# Single-residue variants of a helical minibinder against PemK

The starting design is a 90-residue minibinder that lays three helices against its target, the growth inhibitor PemK from the DPANN group. All structures and outcomes described here are computational predictions, with no experimental test behind them.

Target sequence: MKMEKGEIRLVEIPTAGGHEQSGARPAIVLSELEAGIVIIIPFTSNAQALRFPHTIDVNPSVENGLKSRSIALVFQMRAIDKRRIKNRVGTIESKTMEKIDEMIKEMLYL

Starting design: PSLTEKFIELFKGLAKKLKEAPGIPLTALFILTLVLAKSFKDHEIYDTGRMGPAQEKEHNKLADEVRIAAKAGDRKKAAETLDKIIALVT

The predicted pose of the binder on its target:
Amino acid sequence: MKMEKGEIRLVEIPTAGGHEQSGARPAIVLSELEAGIVIIIPFTSNAQALRFPHTIDVNPSVENGLKSRSIALVFQMRAIDKRRIKNRVGTIESKTMEKIDEMIKEMLYL
Amino acid sequence: PSLTEKFIELFKGLAKKLKEAPGIPLTALFILTLVLAKSFKDHEIYDTGRMGPAQEKEHNKLADEVRIAAKAGDRKKAAETLDKIIALVT
């Protein structure tokens, strides 16, 4: 099954501290790569994350399928194994995806 | 294949694209390279333990070199630097 840029899916993100997986969290799919690797941007429900640069406040909508206000952590963009990607939640609005694309360029000084 | 092997496969493909595919948007390739390099570092530090403090320091230096090459549009330097990142754990 091919994933599309801008899809929001539940993702099991491994923690570096050896913390057990306690469940999936939503993430934006940016790109499905060769070798079964996918680039994602995770969400958090913690509004304090807006204090950090390269974060985007996203309100729930029918299109995006989020249950509550969520913060896209663009600075935490990362590659994960495709096998950790689970159920489709929805699709991020195209205007929000455009802001994310601009933010990625800014973050990398491009 | 292990996650480490998947990363190495991707890096080799990226290095080839940087050297040989002049029609591909360079900004996209550099963004992808830097994201994958960071994810690889995190995996090799926290999941496998193969990257210790000395290798992390060298990885961070090499990632900065990729970032500089990206600003300069230097595809060849970026590809060469990516090969060095692969070598840190092989």
């Amino acid at each position: 099954m091919k994933m599309e840029k801008g899809e929001i899916r539940l993702v099991e993100i491994p923690t570096a501290g050896g913390h057990e997986q306690s469940g999936a969290r939503p993430a934006i799919v940016l790109s499905e790569l060769e070798a079964g690797i996918v680039i994602i941007i995770p969400f958090t429900s913690n509004a304090q994350a807006l204090r950090f640069p390269h974060t985007i406040d996203v309100n729930p909508s029918v299109e995006n399928g989020l249950k509550s206000r969520s913060i896209a952590l663009v600075f935490q963009m990362r590659a994960i194994d495709k096998r950790r990607i689970k159920n489709r939640v929805g699709t991020i609005e195209s205007k929000t995806m455009e802001k994310i694309d601009e933010m990625i360029k800014e973050m990398l000084y491009l | 294949p292990s996650l480490t092997e998947k990363f190495i496969e991707l890096f080799k493909g990226l290095a080839k694209k940087l050297k040989e595919a002049p029609g591909i948007p360079l900004t996209a390739l550099f963004i992808l390279t830097l994201v994958l390099a960071k994810s690889f570092k995190d995996h090799e530090i926290y999941d496998t333990g193969r990257m210790g403090p000395a290798q992390e320091k060298e990885h961070n230096k090499l990632a900065d070199e990729v970032r500089i090459a990206a600003k300069a549009g230097d595809r060849k330097k970026a590809a060469e630097t990516l090969d060095k990142i692969i070598a840190l754990v092989t």

The binder's first helix lies over target Leu33, Ile37 and Ala79, and binder Lys6 forms a salt bridge with target Asp81. The second helix spans the target's strands, at Leu33, Ile39 and Met77 to Ala79, and a target helix, at Ile104 and Leu108. The third helix reaches target Tyr109, near the end of the chain.

Each variant makes one change to the reference, which is the best design so far and initially the starting design.

## Methionine in place of Ala70

Binder Ala70, in the third helix, only grazes target Leu110. With methionine here, the design is about as likely to bind as the reference, by the model. The longer side chain finds no lasting partner on the target, which may explain why it adds nothing, and binder Lys71 loses contact with target Tyr109.

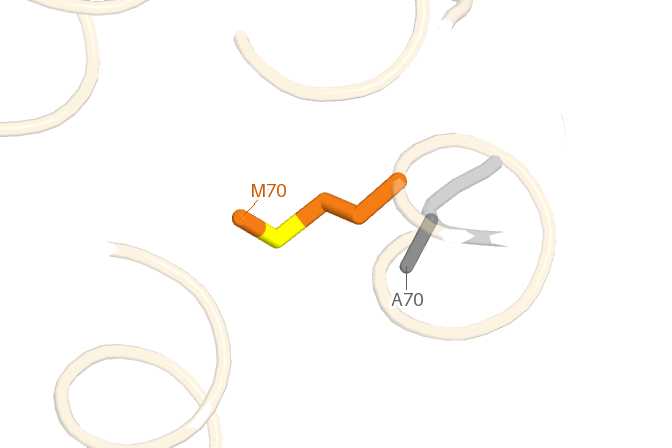
Methionine (orange) in place of binder Ala70 (gray), with the old binder superposed on the new pose and no target residue (otherwise blue) near enough to draw. Only one of the repeated predictions is pictured each time, with dashes for its possible hydrogen bonds; a bond that most other predictions lack is treated as absent in the text.

## Alanine in place of Leu10

Binder Leu10, in the first helix, rests against target Leu33, Glu34, Ala35 and Ile37. The alanine variant is far superior by the score and becomes the reference. Ala10 still meets target Leu33 and Ile37, while binder Leu14 now reaches target Leu33 and binder Leu32 reaches target Ser31. Binder Ile31 and Tyr46 lose target Leu110 and Ala16, respectively. Leucine is probably too bulky here, whereas a methyl group lets the helices settle against the strands.

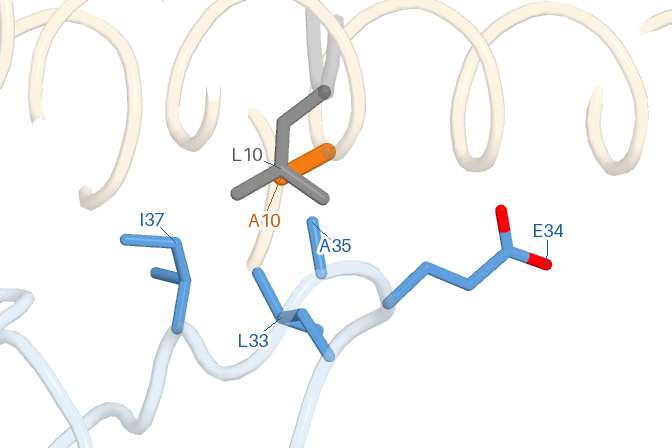
Alanine in place of binder Leu10, with target Leu33, Glu34, Ala35 and Ile37.

## Phenylalanine in place of Leu14

One helical turn along, binder Leu14 touches target Leu33. The phenylalanine variant is expected to be a much weaker binder and is set aside. The ring keeps that contact and binder Lys6 gains packing against target Asp81, but binder Ala10 separates from target Leu33 and Ile37. The added bulk may prop this part of the helix off the surface.

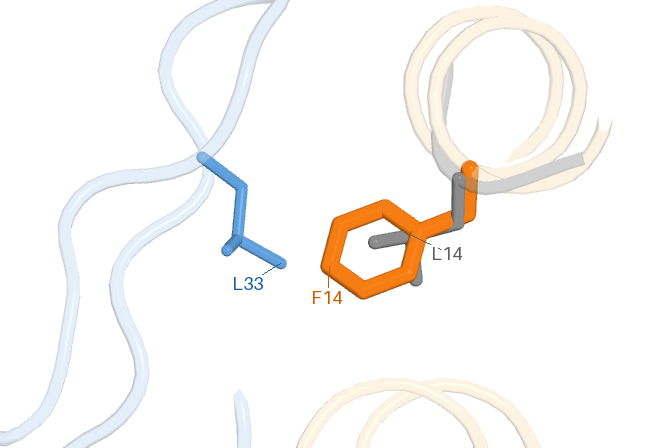
Phenylalanine in place of binder Leu14, beside target Leu33.

## Glutamate in place of Leu32

Binder Leu32, in the second helix, lies against target Ser31, Leu33 and Ile39. Glutamate makes the design more likely to bind, by the model, and is carried forward. It keeps all three neighbours and adds a hydrogen bond to target Ser31. Its methylene groups plausibly preserve the nonpolar packing while its tip gives the serine a polar partner, which leucine cannot do.

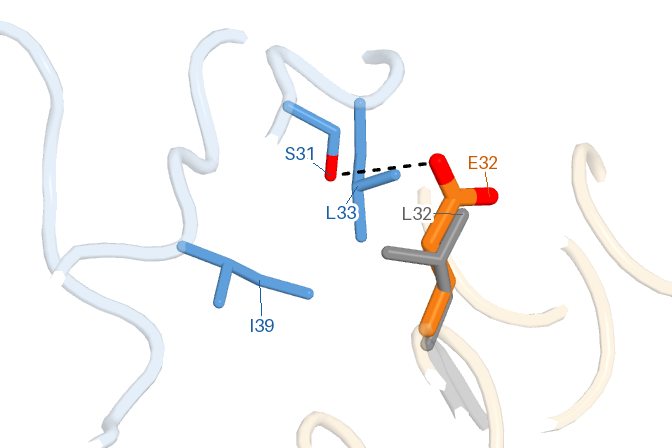
Glutamate in place of binder Leu32, with target Ser31, Leu33 and Ile39.

## Valine in place of Phe30

Binder Phe30, also in the second helix, has only marginal contact with target Leu110. By the score the valine variant is superior, and it becomes the reference. Valine itself is just as peripheral, but binder Arg67 gains a hydrogen bond to the backbone of target Tyr109 and a contact with target Leu110. Binder Phe7 also reaches target Ile37, while binder Leu34 leaves target Leu110. The benefit seems indirect, with loss of the ring perhaps letting the helices seat better.

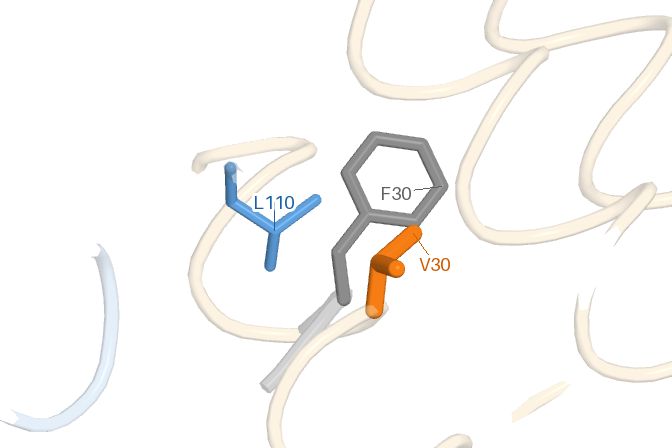
Valine in place of binder Phe30, near target Leu110.

## Isoleucine in place of Val30

Binder Val30 sits just within reach of target Leu110. Isoleucine leaves the design level by the score, so valine stays. The larger residue does meet target Leu110, but binder Arg67 loses its own contact there, and the two effects may cancel.

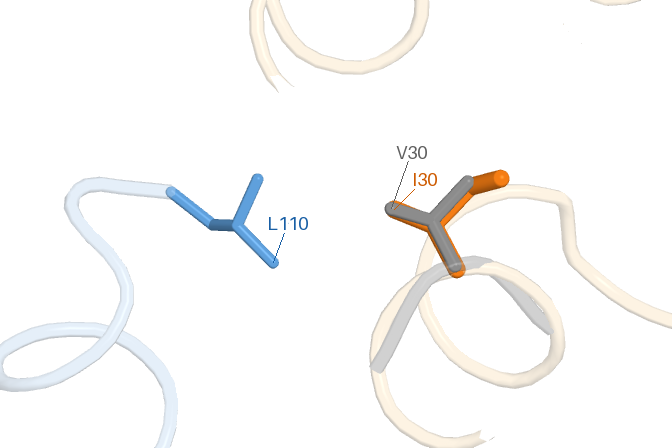
Isoleucine in place of binder Val30, near target Leu110.

## Glutamine in place of Lys6

Binder Lys6 touches target Ala35 and Ile37 and pairs with target Asp81, close to the like charge of target Arg83. The glutamine variant is expected to bind about as strongly, and the reference stands. Gln6 keeps target Ile37 and forms a hydrogen bond to the backbone of target Ala35. That bond, together with relief from charge repulsion, may offset the lost salt bridge.

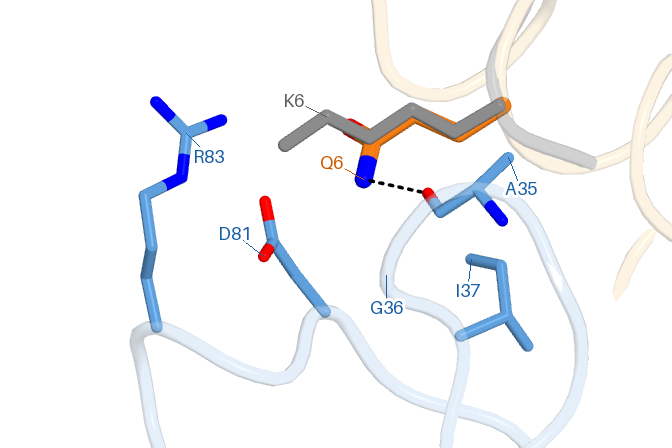
Glutamine in place of binder Lys6, with target Ala35, Gly36, Ile37, Asp81 and Arg83.

## Lysine in place of Glu32

Binder Glu32 hydrogen-bonds to target Ser31 and leans on target Leu33 and Ile39. With lysine, binding is about equally likely by the model, and glutamate is retained. Lysine also bonds to the serine and packs against all three residues. Since opposite charges fare alike, what probably matters is a long side chain with a polar end.

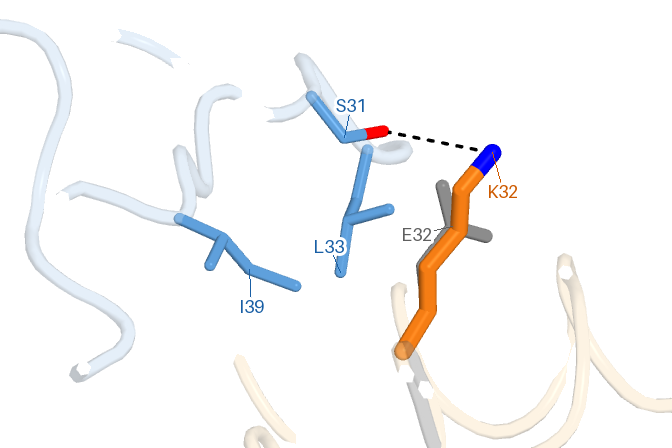
Lysine in place of binder Glu32, with target Ser31, Leu33 and Ile39.

## Alanine in place of Ile31

Binder Ile31 covers a hydrophobic patch formed by target Ile104, Leu108 and Leu110. The alanine variant is comparable by the score and is not adopted. Alanine only skims the two leucines. Binder Leu34 picks up target Leu110 as binder Arg67 loses it, and binder Phe7 loses target Ala79. The contacts do not readily explain why so much packing is dispensable.

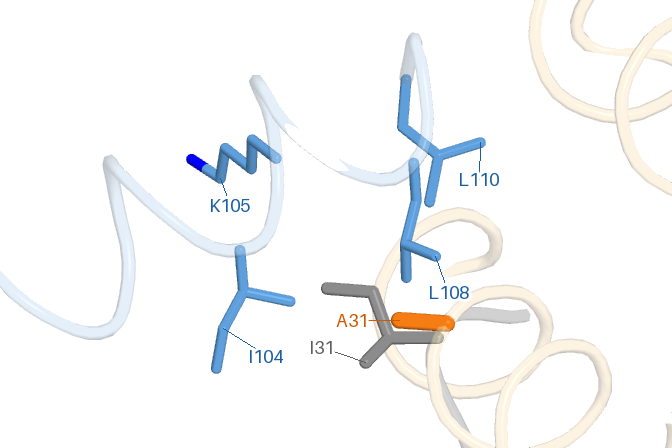
Alanine in place of binder Ile31, with target Ile104, Lys105, Leu108 and Leu110.

## Lysine in place of Leu34

Binder Leu34, in the second helix, sits against target Leu108. Lysine is expected to give neither a stronger nor a weaker binder, so leucine remains. The new side chain hardly reaches target Leu108, suggesting that this hydrophobic contact contributes little by itself.

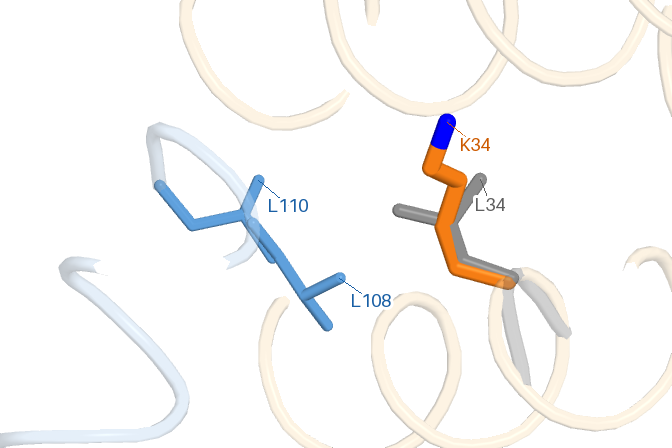
Lysine in place of binder Leu34, with target Leu108 and Leu110.

## Glutamine in place of Ile68

Binder Ile68, in the third helix, makes no consistent contact with the target. By the model, the glutamine variant is about as likely to bind, leaving the reference unchanged. Glutamine likewise stays clear of the target, a likely reason for the tolerance, although neighbouring binder Arg67 loses its bond to target Tyr109 and its contact with target Leu110.

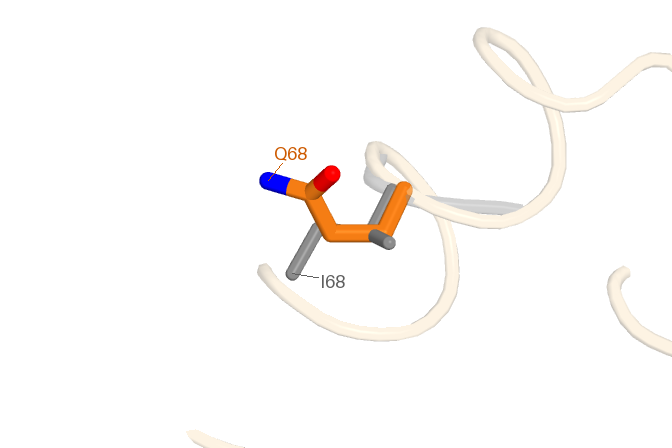
Glutamine in place of binder Ile68, with no target residue near enough to draw.

## Asparagine in place of Leu3

Binder Leu3 touches target Asp81 from the start of the first helix. The asparagine variant roughly ties with the reference by the score and is not kept. Asn3 only brushes target Asp81 and Arg83, and binder Phe7 loses target Ala79. A leucine at this charged edge probably offers little hydrophobic benefit.

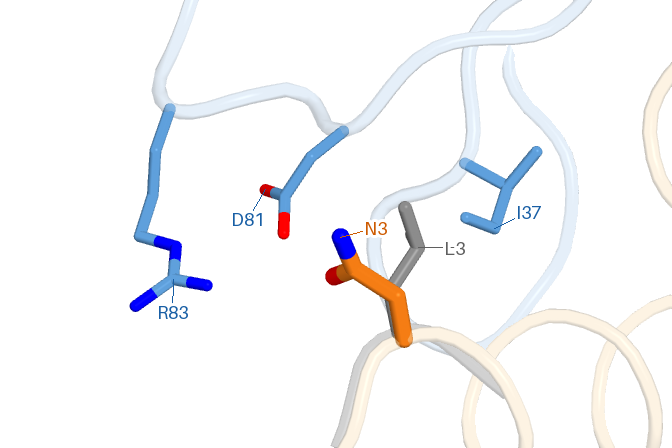
Asparagine in place of binder Leu3, with target Ile37, Asp81 and Arg83.

## Lysine in place of Arg67

Binder Arg67 lies along target Tyr109 and Leu110 and hydrogen-bonds to the tyrosine's backbone. Expected binding strength is much the same with lysine, and arginine stays. Lys67 bonds instead to the backbone of target Leu108, while binder Leu34 and Lys71 lose target Leu108 and Leu110, respectively. A positively charged donor to this stretch of backbone may matter more than the exact packing.

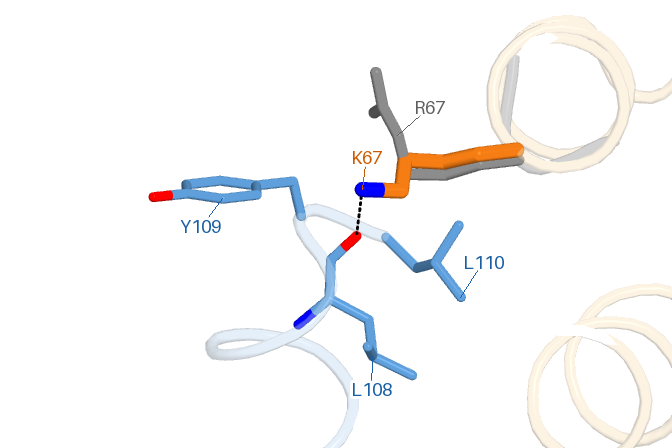
Lysine in place of binder Arg67, with target Leu108, Tyr109 and Leu110.

## Alanine in place of Leu36

Binder Leu36, in the second helix, contacts target Leu33. The alanine variant is neither superior nor inferior by the score, so the reference holds. Ala36 makes only glancing contact with target Leu33 and Ala79. The loss may be tolerable because several other binder residues already surround target Leu33.

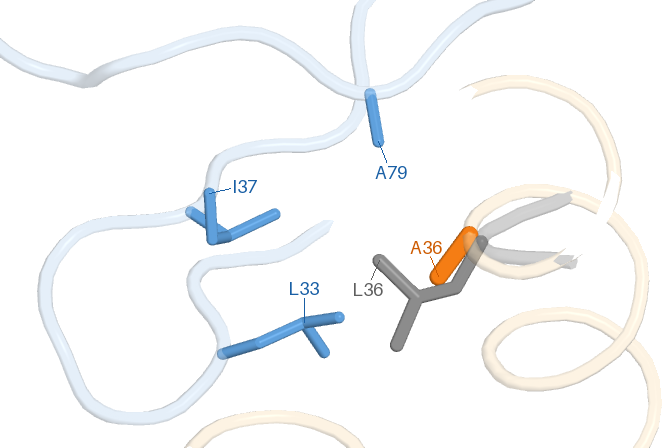
Alanine in place of binder Leu36, with target Leu33, Ile37 and Ala79.

## Phenylalanine in place of Leu36

Here binder Leu36, resting on target Leu33, gives way to an aromatic residue. This variant is far less likely to bind, by the model, and is dropped. The ring touches both target Leu33 and Ile37, binder Lys6 loses target Ala35, and binder Lys71 gains a bond to the backbone of target Tyr109. Despite the new contacts, the ring probably crowds the surface where the first helix also sits.

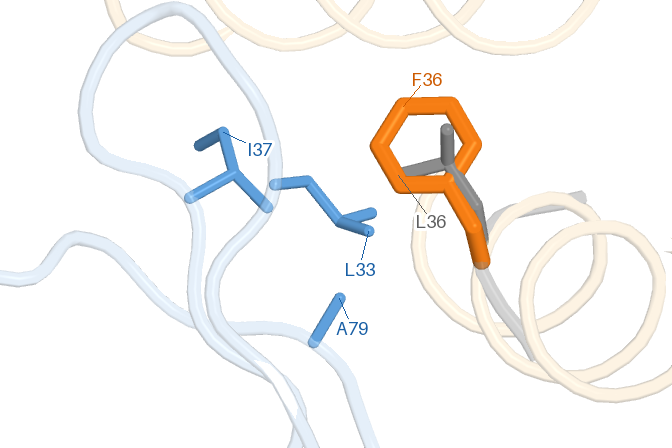
Phenylalanine in place of binder Leu36, with target Leu33, Ile37 and Ala79.

## Serine in place of Thr27

In the reference, binder Thr27 of the second helix touches target Lys105. Serine gives a similar design by the score, and threonine is kept. Lacking the methyl group, Ser27 has no persistent target contact, which suggests that the original contact is a minor one.

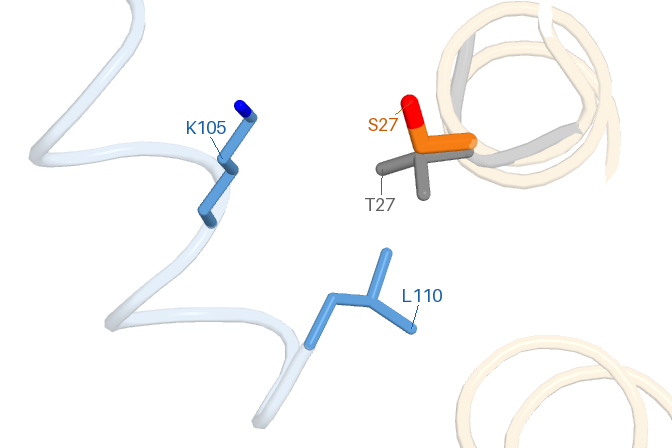
Serine in place of binder Thr27, with target Lys105 and Leu110.

## Tyrosine in place of Phe7

Binder Phe7 sets its ring against target Ile37 and Ala79. The tyrosine variant is expected to be about as strong a binder and does not replace the reference. It retains both contacts and adds a hydrogen bond to the backbone of target Ala79. That bond may only repay the cost of removing the hydroxyl group from water.

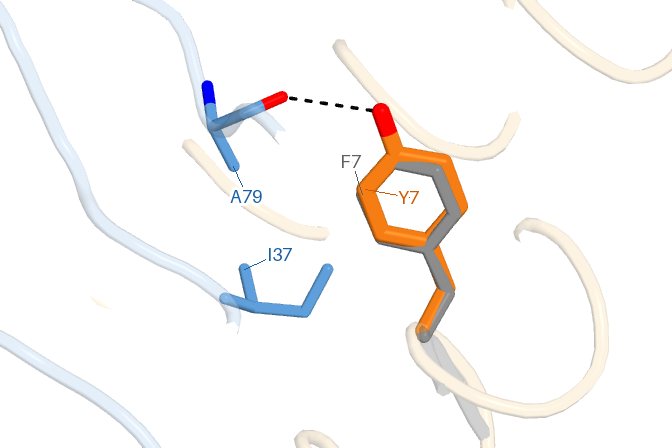
Tyrosine in place of binder Phe7, with target Ile37 and Ala79.

## Glutamate in place of Arg67

Binder Arg67 donates a hydrogen bond to the backbone of target Tyr109 and touches both that residue and target Leu110. Glutamate makes the design inferior by the score, so arginine is retained. Glu67 scarcely reaches target Leu108, and binder Phe7 loses target Ile37 and Ala79. Binder Lys71 gains bonds to the backbone of target Leu108 and Tyr109, and binder Lys6 gains packing against target Asp81, without making up the difference. A likely reason is that a carboxylate, unlike arginine or lysine, cannot donate a hydrogen bond to backbone carbonyls.

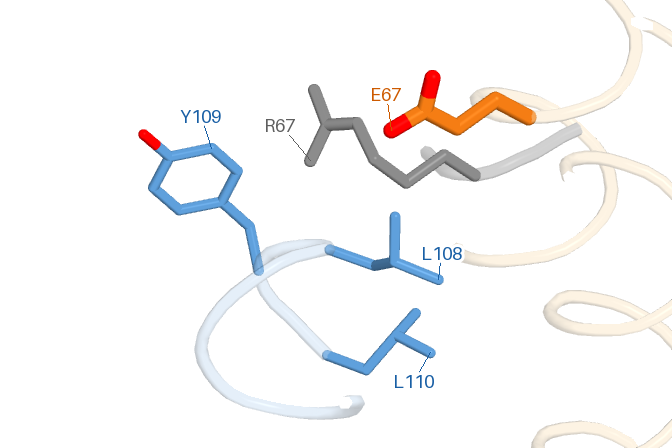
Glutamate in place of binder Arg67, with target Leu108, Tyr109 and Leu110.

## Final design: alanine in place of Leu10, valine in place of Phe30 and glutamate in place of Leu32

The best design overall carries these three changes. It is far superior to the starting design by the score, and its interface is predicted with confidence.

Final sequence: PSLTEKFIEAFKGLAKKLKEAPGIPLTALVIETLVLAKSFKDHEIYDTGRMGPAQEKEHNKLADEVRIAAKAGDRKKAAETLDKIIALVT

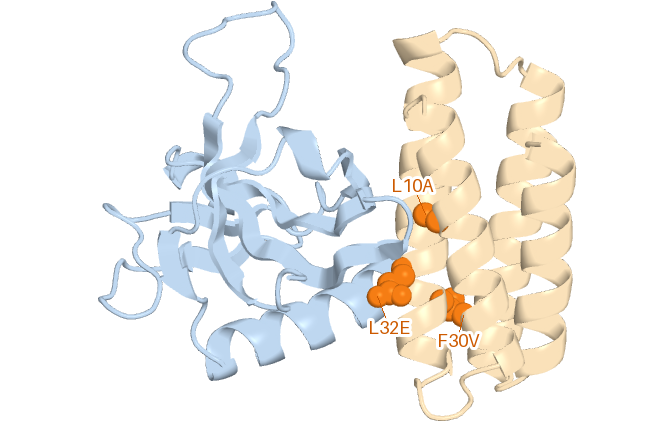
The whole final complex, with the target in pale blue, the binder in pale orange and the changed binder side chains Ala10, Val30 and Glu32 as orange spheres.

The predictions favor a close, uncrowded fit over target Leu33 and Ile37. On the binder, this means a small residue at position 10, leucine at 14, and leucine or alanine at 36. Beside that patch, they favor a long polar side chain of either charge at binder position 32, able to hydrogen-bond to target Ser31. Toward the end of the target chain, they favor valine or isoleucine at binder position 30, and arginine or lysine at 67 to engage the target backbone.

Binder position 7 accepts phenylalanine or tyrosine, and positions 3, 6, 27, 31, 34, 68 and 70 each tolerate the one change tried, although combinations are untested. Binder Val35 and Ser39 also sit on the target's strands but are never varied, so their requirements are unknown.

By the predictions, the main thing to avoid is excess bulk against the strands, namely leucine at binder position 10 or phenylalanine at 14 or 36. Phenylalanine at binder position 30 and glutamate at 67 carry smaller but clear predicted costs.